The target is probable endolytic peptidoglycan transglycosylase RlpA from the Bacteroidota/Chlorobiota group, possibly a single domain of it.

Target sequence: MKKFWIFIFFSCFLTCFSQIDPSKTETGTASFYAKKFEGRKCSSGQRFHHDSLTAAHKTLKFGTKVKVINIKNDSVVFVTVNDRLPKSSKRKIDLTMRAAKQLNFVKSGLTKVRIEVLKDSLP

Starting minibinder sequence: DDEDDDEFIDRIDDEFQDDEFLDEYIDAMDSENIDSEDDRYRAMFRFLRRRFGMSRRRFRRFYRRLFR

Predicted structure:
């Protein structure tokens, strides 16, 4: 067997990768869903609930857990991706109302966030 | 200006990606008395009308795109 560092290695290669992610950080604009979206289907097939801690993202796999930091005020929330944003959208993430309240940006409806994919966010 | 509505809305959407503009917007909204979704809607319209001369029709279309 390869030594532990071979971080880099091999038949278990994919599982080792799921533990390593300082490079999966992105910054951009966040918003939240309109109230009327309650109960509609997300792209994952789950029902949307404003009282859940979930998000729409352009490309992250459904089930991915992310830490979202509101850069304006340093507030933090943890959400699970269960929906899609269009690739044409300028935003990086759309959040439930509960997540937006926790990030303290409901008043403006938009803020700048840092999105950090959690190392242990296996669906 | 012969820009169509979607081109105009895309340009405004691009402005919201600029850090200084976004900060200006957030500060303006934080100075408003916003207790409801309707308050946010009206305050955002006041800001965009003041800043860009945005018509109510264009704002309604922009808002629906932003808050799907």
């Amino acid at each position: 067997m390869k030594k532990f560092w071979i971080f880099i290695f091999f038949s278990c290669f994919l599982t080792c990768f799921s533990q390593i992610d300082p490079s999966k950080t992105e910054t951009g604009t966040a918003s939240f869903y309109a109230k009327k979206f309650e109960g509609r289907k997300c792209s994952s097939g789950q029902r949307f609930h404003h009282d859940s801690l979930t998000a729409a993202h352009k490309t992250l796999k459904f089930g991915t857990k992310v830490k979202v930091i509101n850069i304006k005020n340093d507030s933090v929330v943890f959400v699970t991706v269960n929906d899609r944003l269009p690739k044409s959208s300028k935003r990086k993430i759309d959040l439930t109302m509960r997540a937006a309240k926790q990030l303290n940006f409901v008043k403006s409806g938009l803020t700048k966030v840092r999105i950090e994919v959690l190392k242990d966010s296996l669906p | 200006d012969d820009e169509d509505d979607d081109e105009f809305i895309d340009r405004i959407d691009d402005e919201f990606q600029d850090d200084e503009f976004l900060d200006e917007y957030i500060d303006a909204m934080d100075s408003e008395n916003i207790d409801s979704e309707d308050d946010r809607y009206r305050a955002m319209f006041r800001f965009l009308r003041r800043r860009f001369g945005m018509s109510r029709r264009r704002f309604r279309r922009f808002y629906r795109r932003l808050f799907r």

All structures and binding effects described here are computed predictions, not laboratory measurements.

The first candidate carries D30P, E32D and R68E. Binder Asp30 and Glu32 make backbone hydrogen bonds to target Lys107, while the terminal Arg68 bonds to target Tyr33, Asp83, Arg84 and Asp94. Against the starting design, the predicted outcome is a loss. Those bonds disappear, and Glu68 rests on target Phe37, probably repelled by the two aspartates. The starting sequence remains the working design, which changes only when a candidate improves on it.

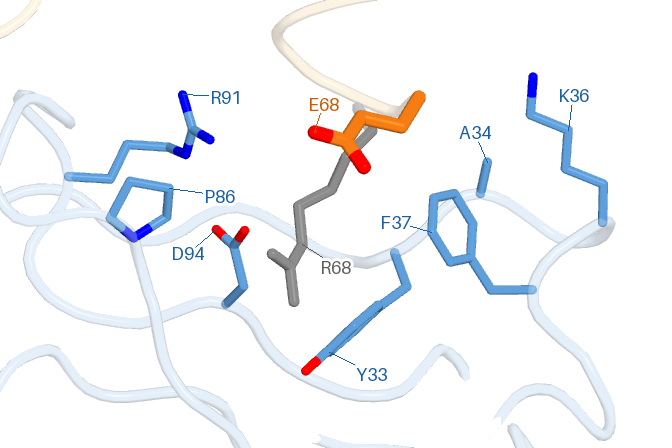
R68E near target Tyr33, Phe37 and Asp94, with the old side chain gray, the new one orange and target residues blue. In every panel, a dashed line is a polar contact in that particular model; the text counts only contacts that most of the models share.

F16Y and L22F alter binder residues lying against target Leu110 and Thr111/Lys112, respectively. After these swaps, predicted affinity falls. Tyr16 keeps its contact and Phe22 also reaches target Lys72 and Leu110, but binder Ile26 and Asp27 lose Lys72. The larger ring at 22 may crowd its neighbors.

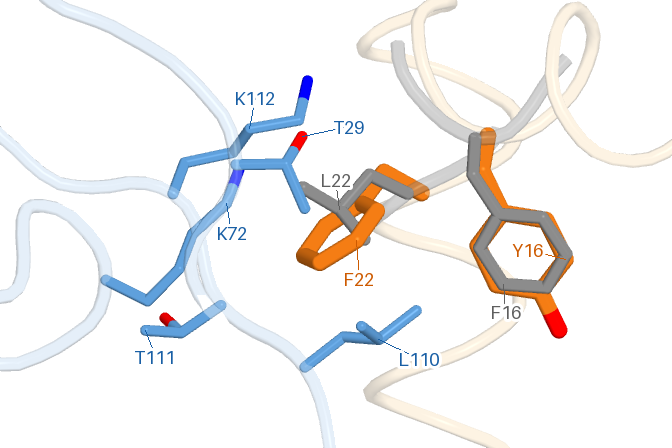
L22F and F16Y beside target Lys72, Leu110, Thr111 and Lys112.

M29D and R68A replace the methionine against target Ser108 and the arginine paired with target Asp83 and Asp94. This candidate is predicted to associate far less readily. Asp29 makes a backbone hydrogen bond to target Lys107, which apparently cannot offset the lost methionine contact and salt bridges.

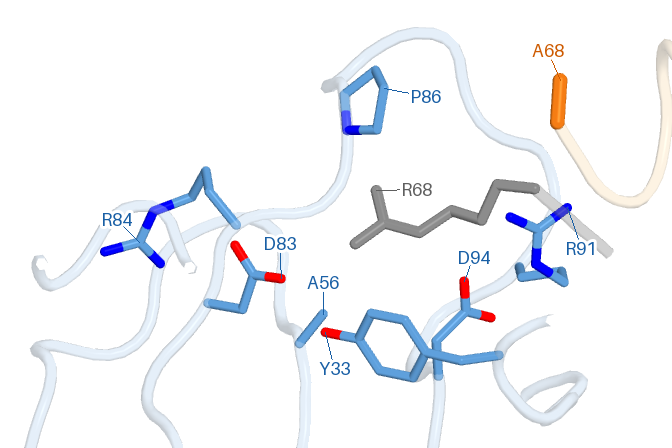
R68A near target Tyr33, Asp83, Arg84 and Asp94.

D14L and I34F change a salt bridge partner of target Lys90 and a loop residue against target Lys107. The modelled complex shows impaired binding. Phe34 preserves the loop contact, whereas Leu14 finds no lasting partner, making the missing charge pair a plausible cause.

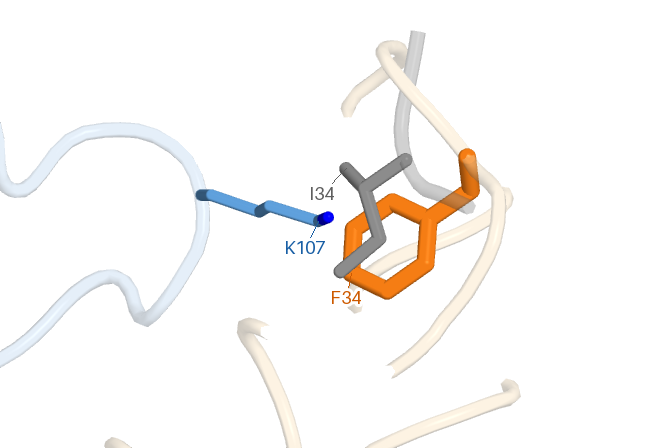
I34F beside target Lys107.

D10K and M44F involve binder residues that only graze the target, at Lys90 and Ser108/Leu110, respectively. Carrying both, the binder is expected to attach less firmly. Lys10 makes no stable contact and Phe44 merely brushes target Leu110. Added positive charge near target Lys90 may hurt, though the contacts explain little.

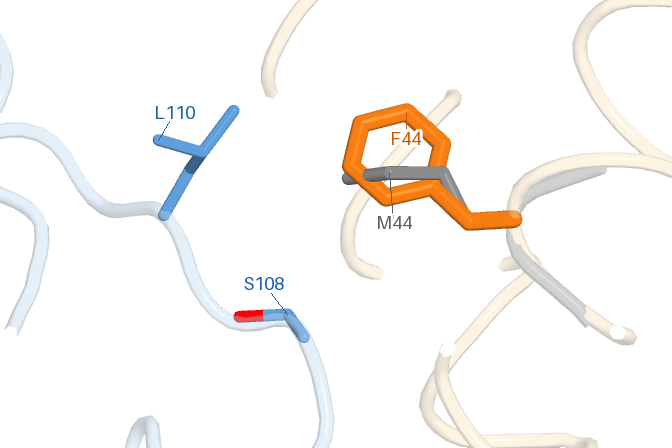
M44F near target Ser108 and Leu110.

D10E and E37F replace acids at the fringes of target Lys90 and Lys35. The variant is a weaker predicted binder than the working design. Glu10 gains a salt bridge to Lys90, and Phe37 settles against target Phe32 and Met97. These seemingly favorable contacts leave the result unexplained.

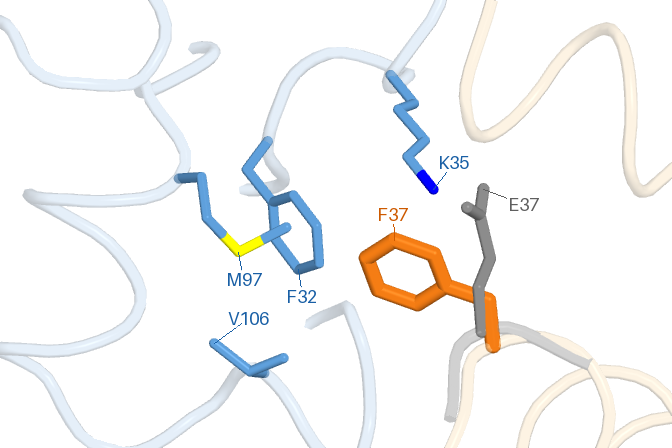
E37F among target Phe32, Lys35, Met97 and Val106.

E15K changes a residue away from the target, and I34P the loop residue against target Lys107. The computed outcome is a gain, and this becomes the working design. Lys15 remains uninvolved and Pro34 keeps the contact. Binder Asn33 now hydrogen-bonds to Lys107 in place of Asp30 and Glu32. Proline may stiffen the loop usefully, although neither swap is tested alone.

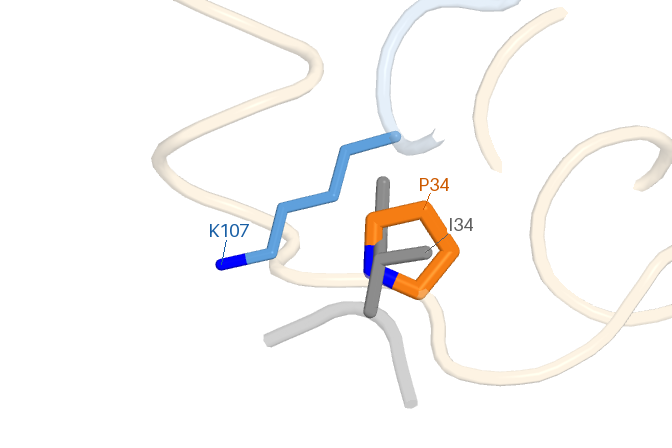
I34P beside target Lys107.

The next candidate combines D14L, E37Y and M44K. Binder Asp14 pairs with target Lys90, while Glu37 skims target Ala34/Lys35 and Met44 skims Ser108/Leu110. Predicted affinity drops sharply. The binder adopts a different pose, with Tyr37 against target residues 32–34 and Lys44 bonded to the backbone of target Ser108. The new contacts seem a poor trade for the earlier arrangement and its Asp14 salt bridge.

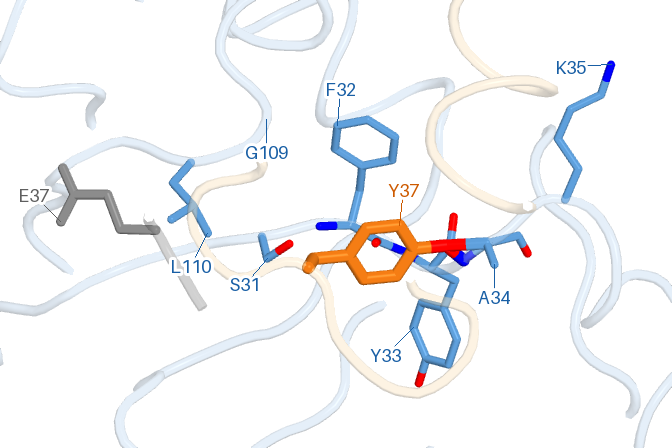
E37Y near target Phe32, Tyr33 and Ala34, with the old binder laid onto the new pose.

E37R and R68I replace that same glutamate and the terminal arginine, now only loosely associated with target Phe37, Arg91 and Asp94. The candidate is expected to associate less readily. Arg37 holds no contact, Ile68 only grazes the surface, and binder Phe67 loses target Ser31. Even a loose Arg68 may offer useful charge complementarity.

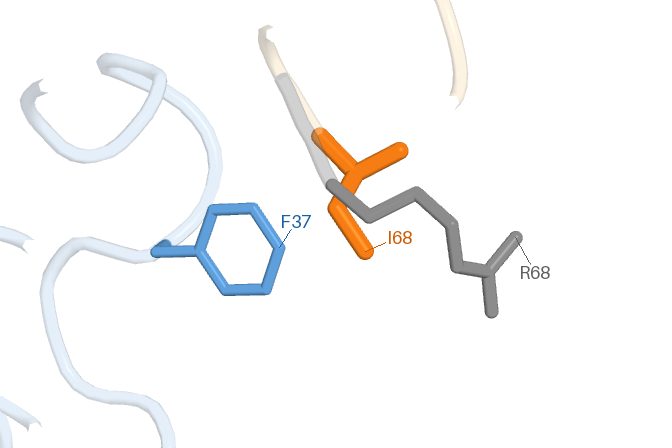
R68I near target Phe37.

Q17R and P34A affect a glutamine that hydrogen-bonds to target Thr29 and touches Lys90, and the proline against target Lys107. Modelled binding is impaired. Ala34 scarcely reaches its partner, while Arg17 sits close to Lys90, which loses its salt bridge to binder Asp14. Repulsion between like charges probably contributes.

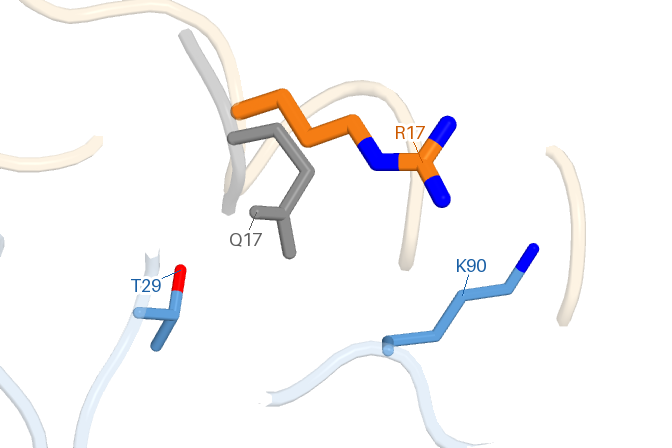
Q17R near target Thr29 and Lys90.

D13A and D14E both face target Lys90, which Asp13 touches and Asp14 holds by a salt bridge. The binder is predicted to attach about as firmly, so the swaps are not kept. Ala13 and Glu14 preserve the respective interactions, suggesting that charge matters more than length at position 14.

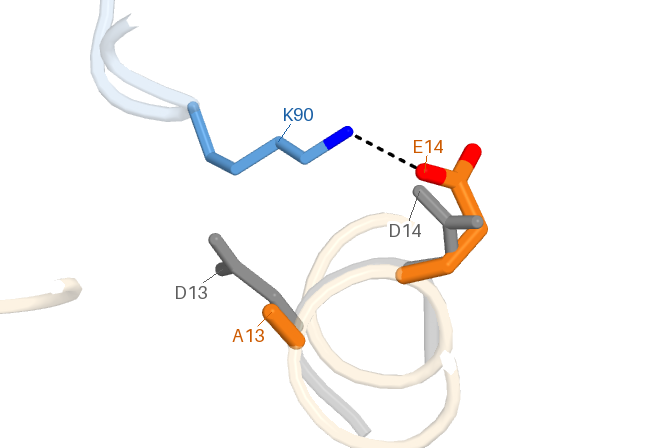
D14E and D13A beside target Lys90.

M29E and R40I replace the methionine against target Ser108 and an arginine that touches target Phe32 and bonds to the Val106 backbone. This variant is a much weaker predicted binder. Ile40 contacts target Phe32 and Gly109 but cannot supply that hydrogen bond, and Glu29 hardly reaches target Lys107. Binder Asn33 also loses Lys107, suggesting a loosened hold on this target loop.

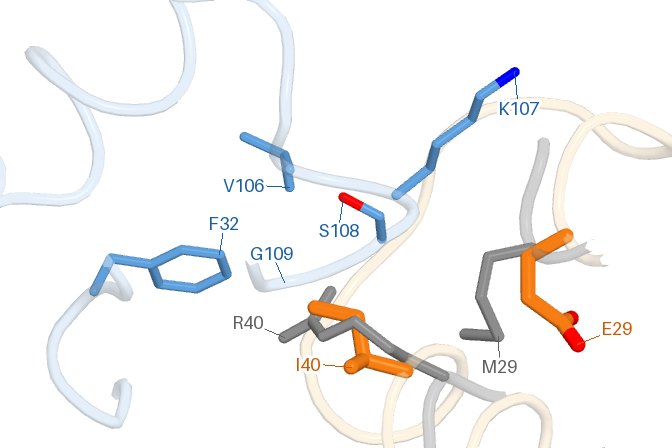
R40I and M29E near target Phe32 and residues 106–109.

F16H, D30E and F67H follow. Binder Phe16 lies against target Leu110, Asp30 grazes Lys107, and Phe67 covers Ser31, Gly109 and Leu110. The predicted outcome is a loss. His16 stays in contact, Glu30 disengages, and His67 shifts to target Ala34 and the Phe32 backbone. Reduced hydrophobic cover for Leu110 is a likely cost.

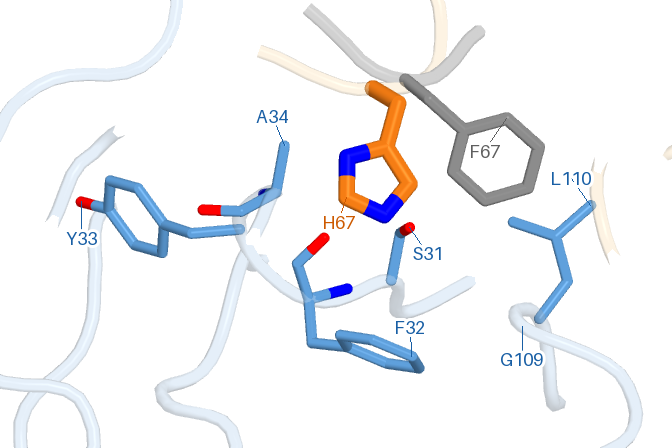
F67H near target Ser31, Phe32, Ala34, Gly109 and Leu110.

L22F and Y25L change a leucine touching target Lys72, Thr111 and Lys112, and a tyrosine that lies on target Ser108 and Leu110 and bonds to the Ser108 backbone. Expected affinity falls steeply. Phe22 spreads onto target Thr29 and Leu110, but Leu25 makes no lasting contact and binder Phe16 loses Leu110. Leucine may be too short to replace the ring at 25.

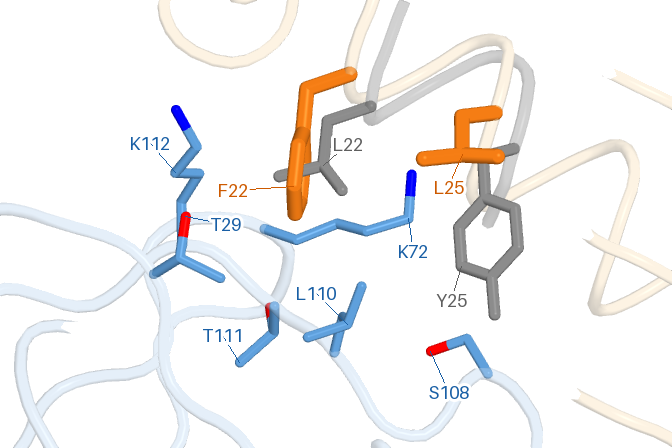
L22F and Y25L near target Thr29, Lys72, Ser108 and residues 110–112.

M29N, D30Q and R40N alter binder residues contacting target Ser108, Lys107 and Phe32/Val106, respectively. The candidate is modelled to associate much less readily. The pose shifts: Asn40 bonds to the backbone of target Lys107 and Ser108, Asn29 only brushes them, and Gln30 is disengaged. Short polar side chains seem unable to stand in for methionine and arginine here.

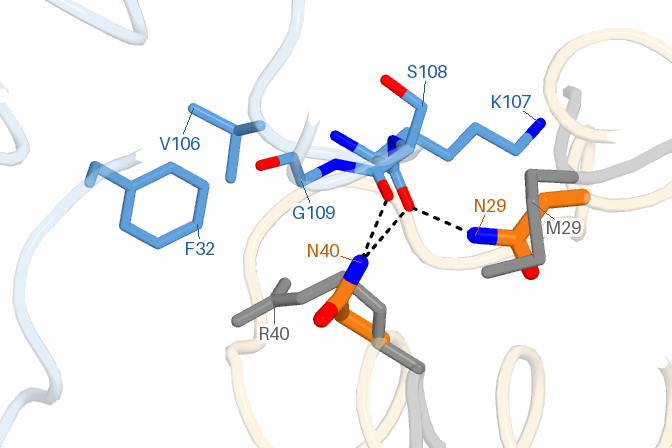
R40N and M29N near target Phe32 and residues 106–109.

Y25M replaces the tyrosine on target Ser108 and Leu110, together with D27E and F52E at positions lacking stable target contacts. Predicted binding is severely impaired. Met25 only skims Leu110, both glutamates remain uninvolved, and binder Asp14 loses target Lys90. Removing the ring may again matter, though Glu52 could also disturb the binder's fold.

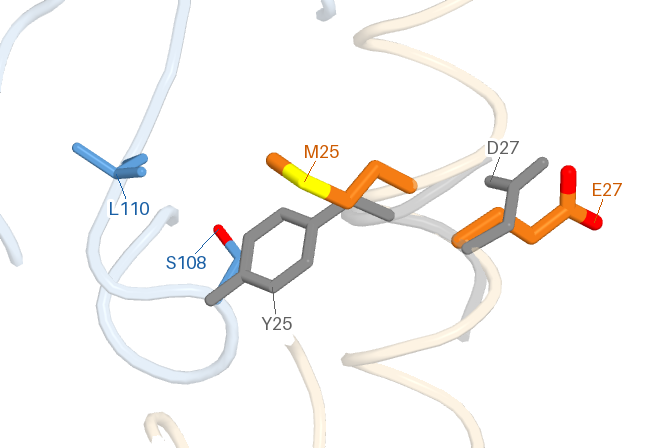
Y25M and D27E, with target Ser108 and Leu110.

D6E, Y25F and D30N change, in turn, an acid away from the interface, that same tyrosine, and an aspartate grazing target Lys107. The binder is expected to attach more firmly, and this becomes the working design. Phe25 keeps target Leu110 without the hydrogen bond to Ser108, Asn30 brushes target Lys107 and Ser108, and Glu6 stays uninvolved. Binder Pro34 gains a backbone bond to Lys107, and Arg68 pairs with target Asp94. The ring at 25 appears more important than its hydroxyl, though credit cannot be assigned to one swap.

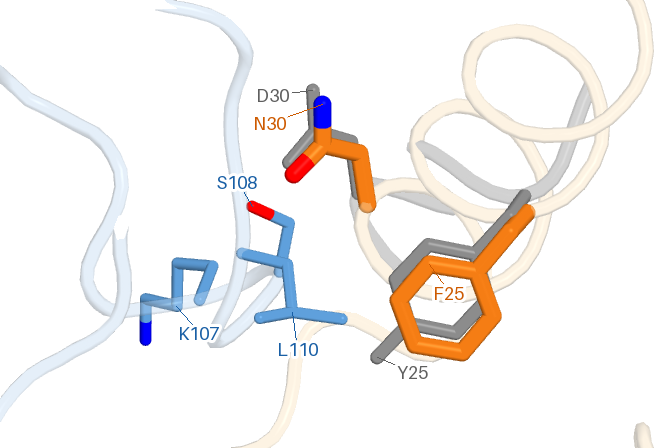
Y25F and D30N near target Lys107, Ser108 and Leu110.

D23Y and P34E replace the salt bridge partner of target Lys72 and the proline bound to target Lys107. The variant is a far weaker predicted binder. Its placement is too uncertain to read contacts from, so the loss of a charge pair and of loop rigidity are only possible explanations.

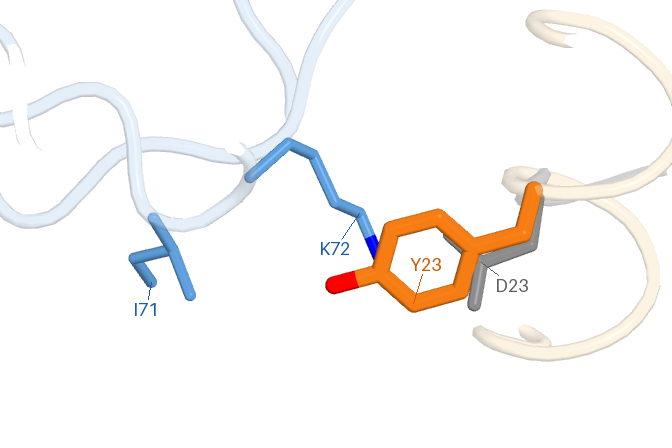
D23Y near target Ile71 and Lys72, with the variant laid onto the earlier design's pose.

D1S, F16L and L66I form the next candidate. Binder Asp1 has no target partner, Phe16 and Leu66 both touch target Leu110, and Leu66 also makes backbone bonds to target Ser31 and Arg91. The predicted outcome is a gain, and the swaps are kept. Ser1 stays uninvolved, Leu16 retains Leu110, and Ile66 lies against Arg91 and Leu110. Binder Phe67 also meets Leu110, and Asp13 gains a salt bridge to Arg91. The aliphatic side chains may fit better around Leu110, although their separate effects are unknown.

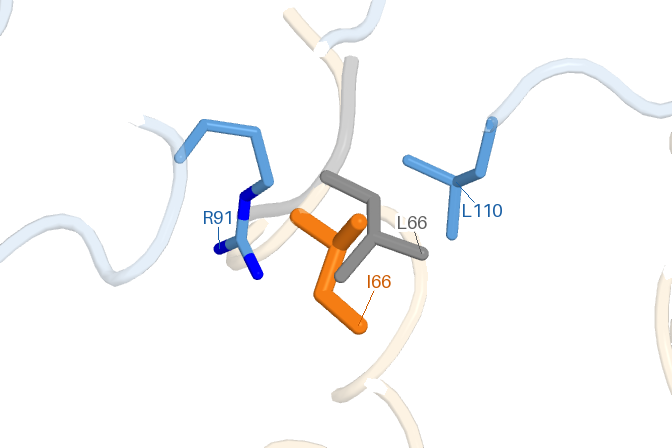
L66I beside target Arg91 and Leu110.

This design is the best overall, with a confidently modelled interface and far better predicted binding than the start. It carries D1S, D6E, E15K, F16L, Y25F, D30N, I34P and L66I.

Final sequence: SDEDDEEFIDRIDDKLQDDEFLDEFIDAMNSENPDSEDDRYRAMFRFLRRRFGMSRRRFRRFYRRIFR

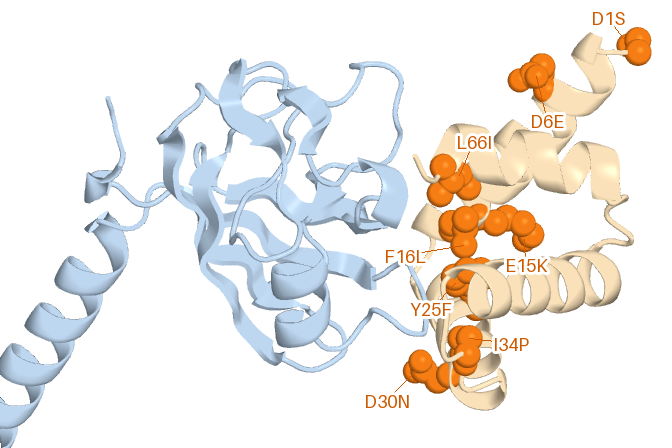
The final complex, with the target pale blue, the binder pale orange and side chains that differ from the start as orange spheres.

Because every candidate combines swaps, preferences at single positions are inferences. The predictions favor hydrophobic cover for target Leu110, supplied by binder Leu16, an aromatic ring at 25, Ile66 and Phe67. Along target residues 106–108, they favor binder Met29, Asn33 and Pro34, with Arg40 reaching the backbone of target Val106. They also favor complementary charges: binder acids at 13 and 14 for target Arg91 and Lys90, at 19 for Lys112, at 23 for Lys72 and at 35 for Lys107, plus binder Arg68 for target Asp94. Binder Gln17 supplies a hydrogen bond to target Thr29.

The predictions disfavor added positive charge near target Lys90, polar replacements for binder Met29, loss of Arg40 or Arg68, and nonaromatic residues at 25. Phenylalanine at binder position 22 and aromatic rings at 37 are also best avoided, since they add contacts yet appear only in candidates with weaker predicted binding.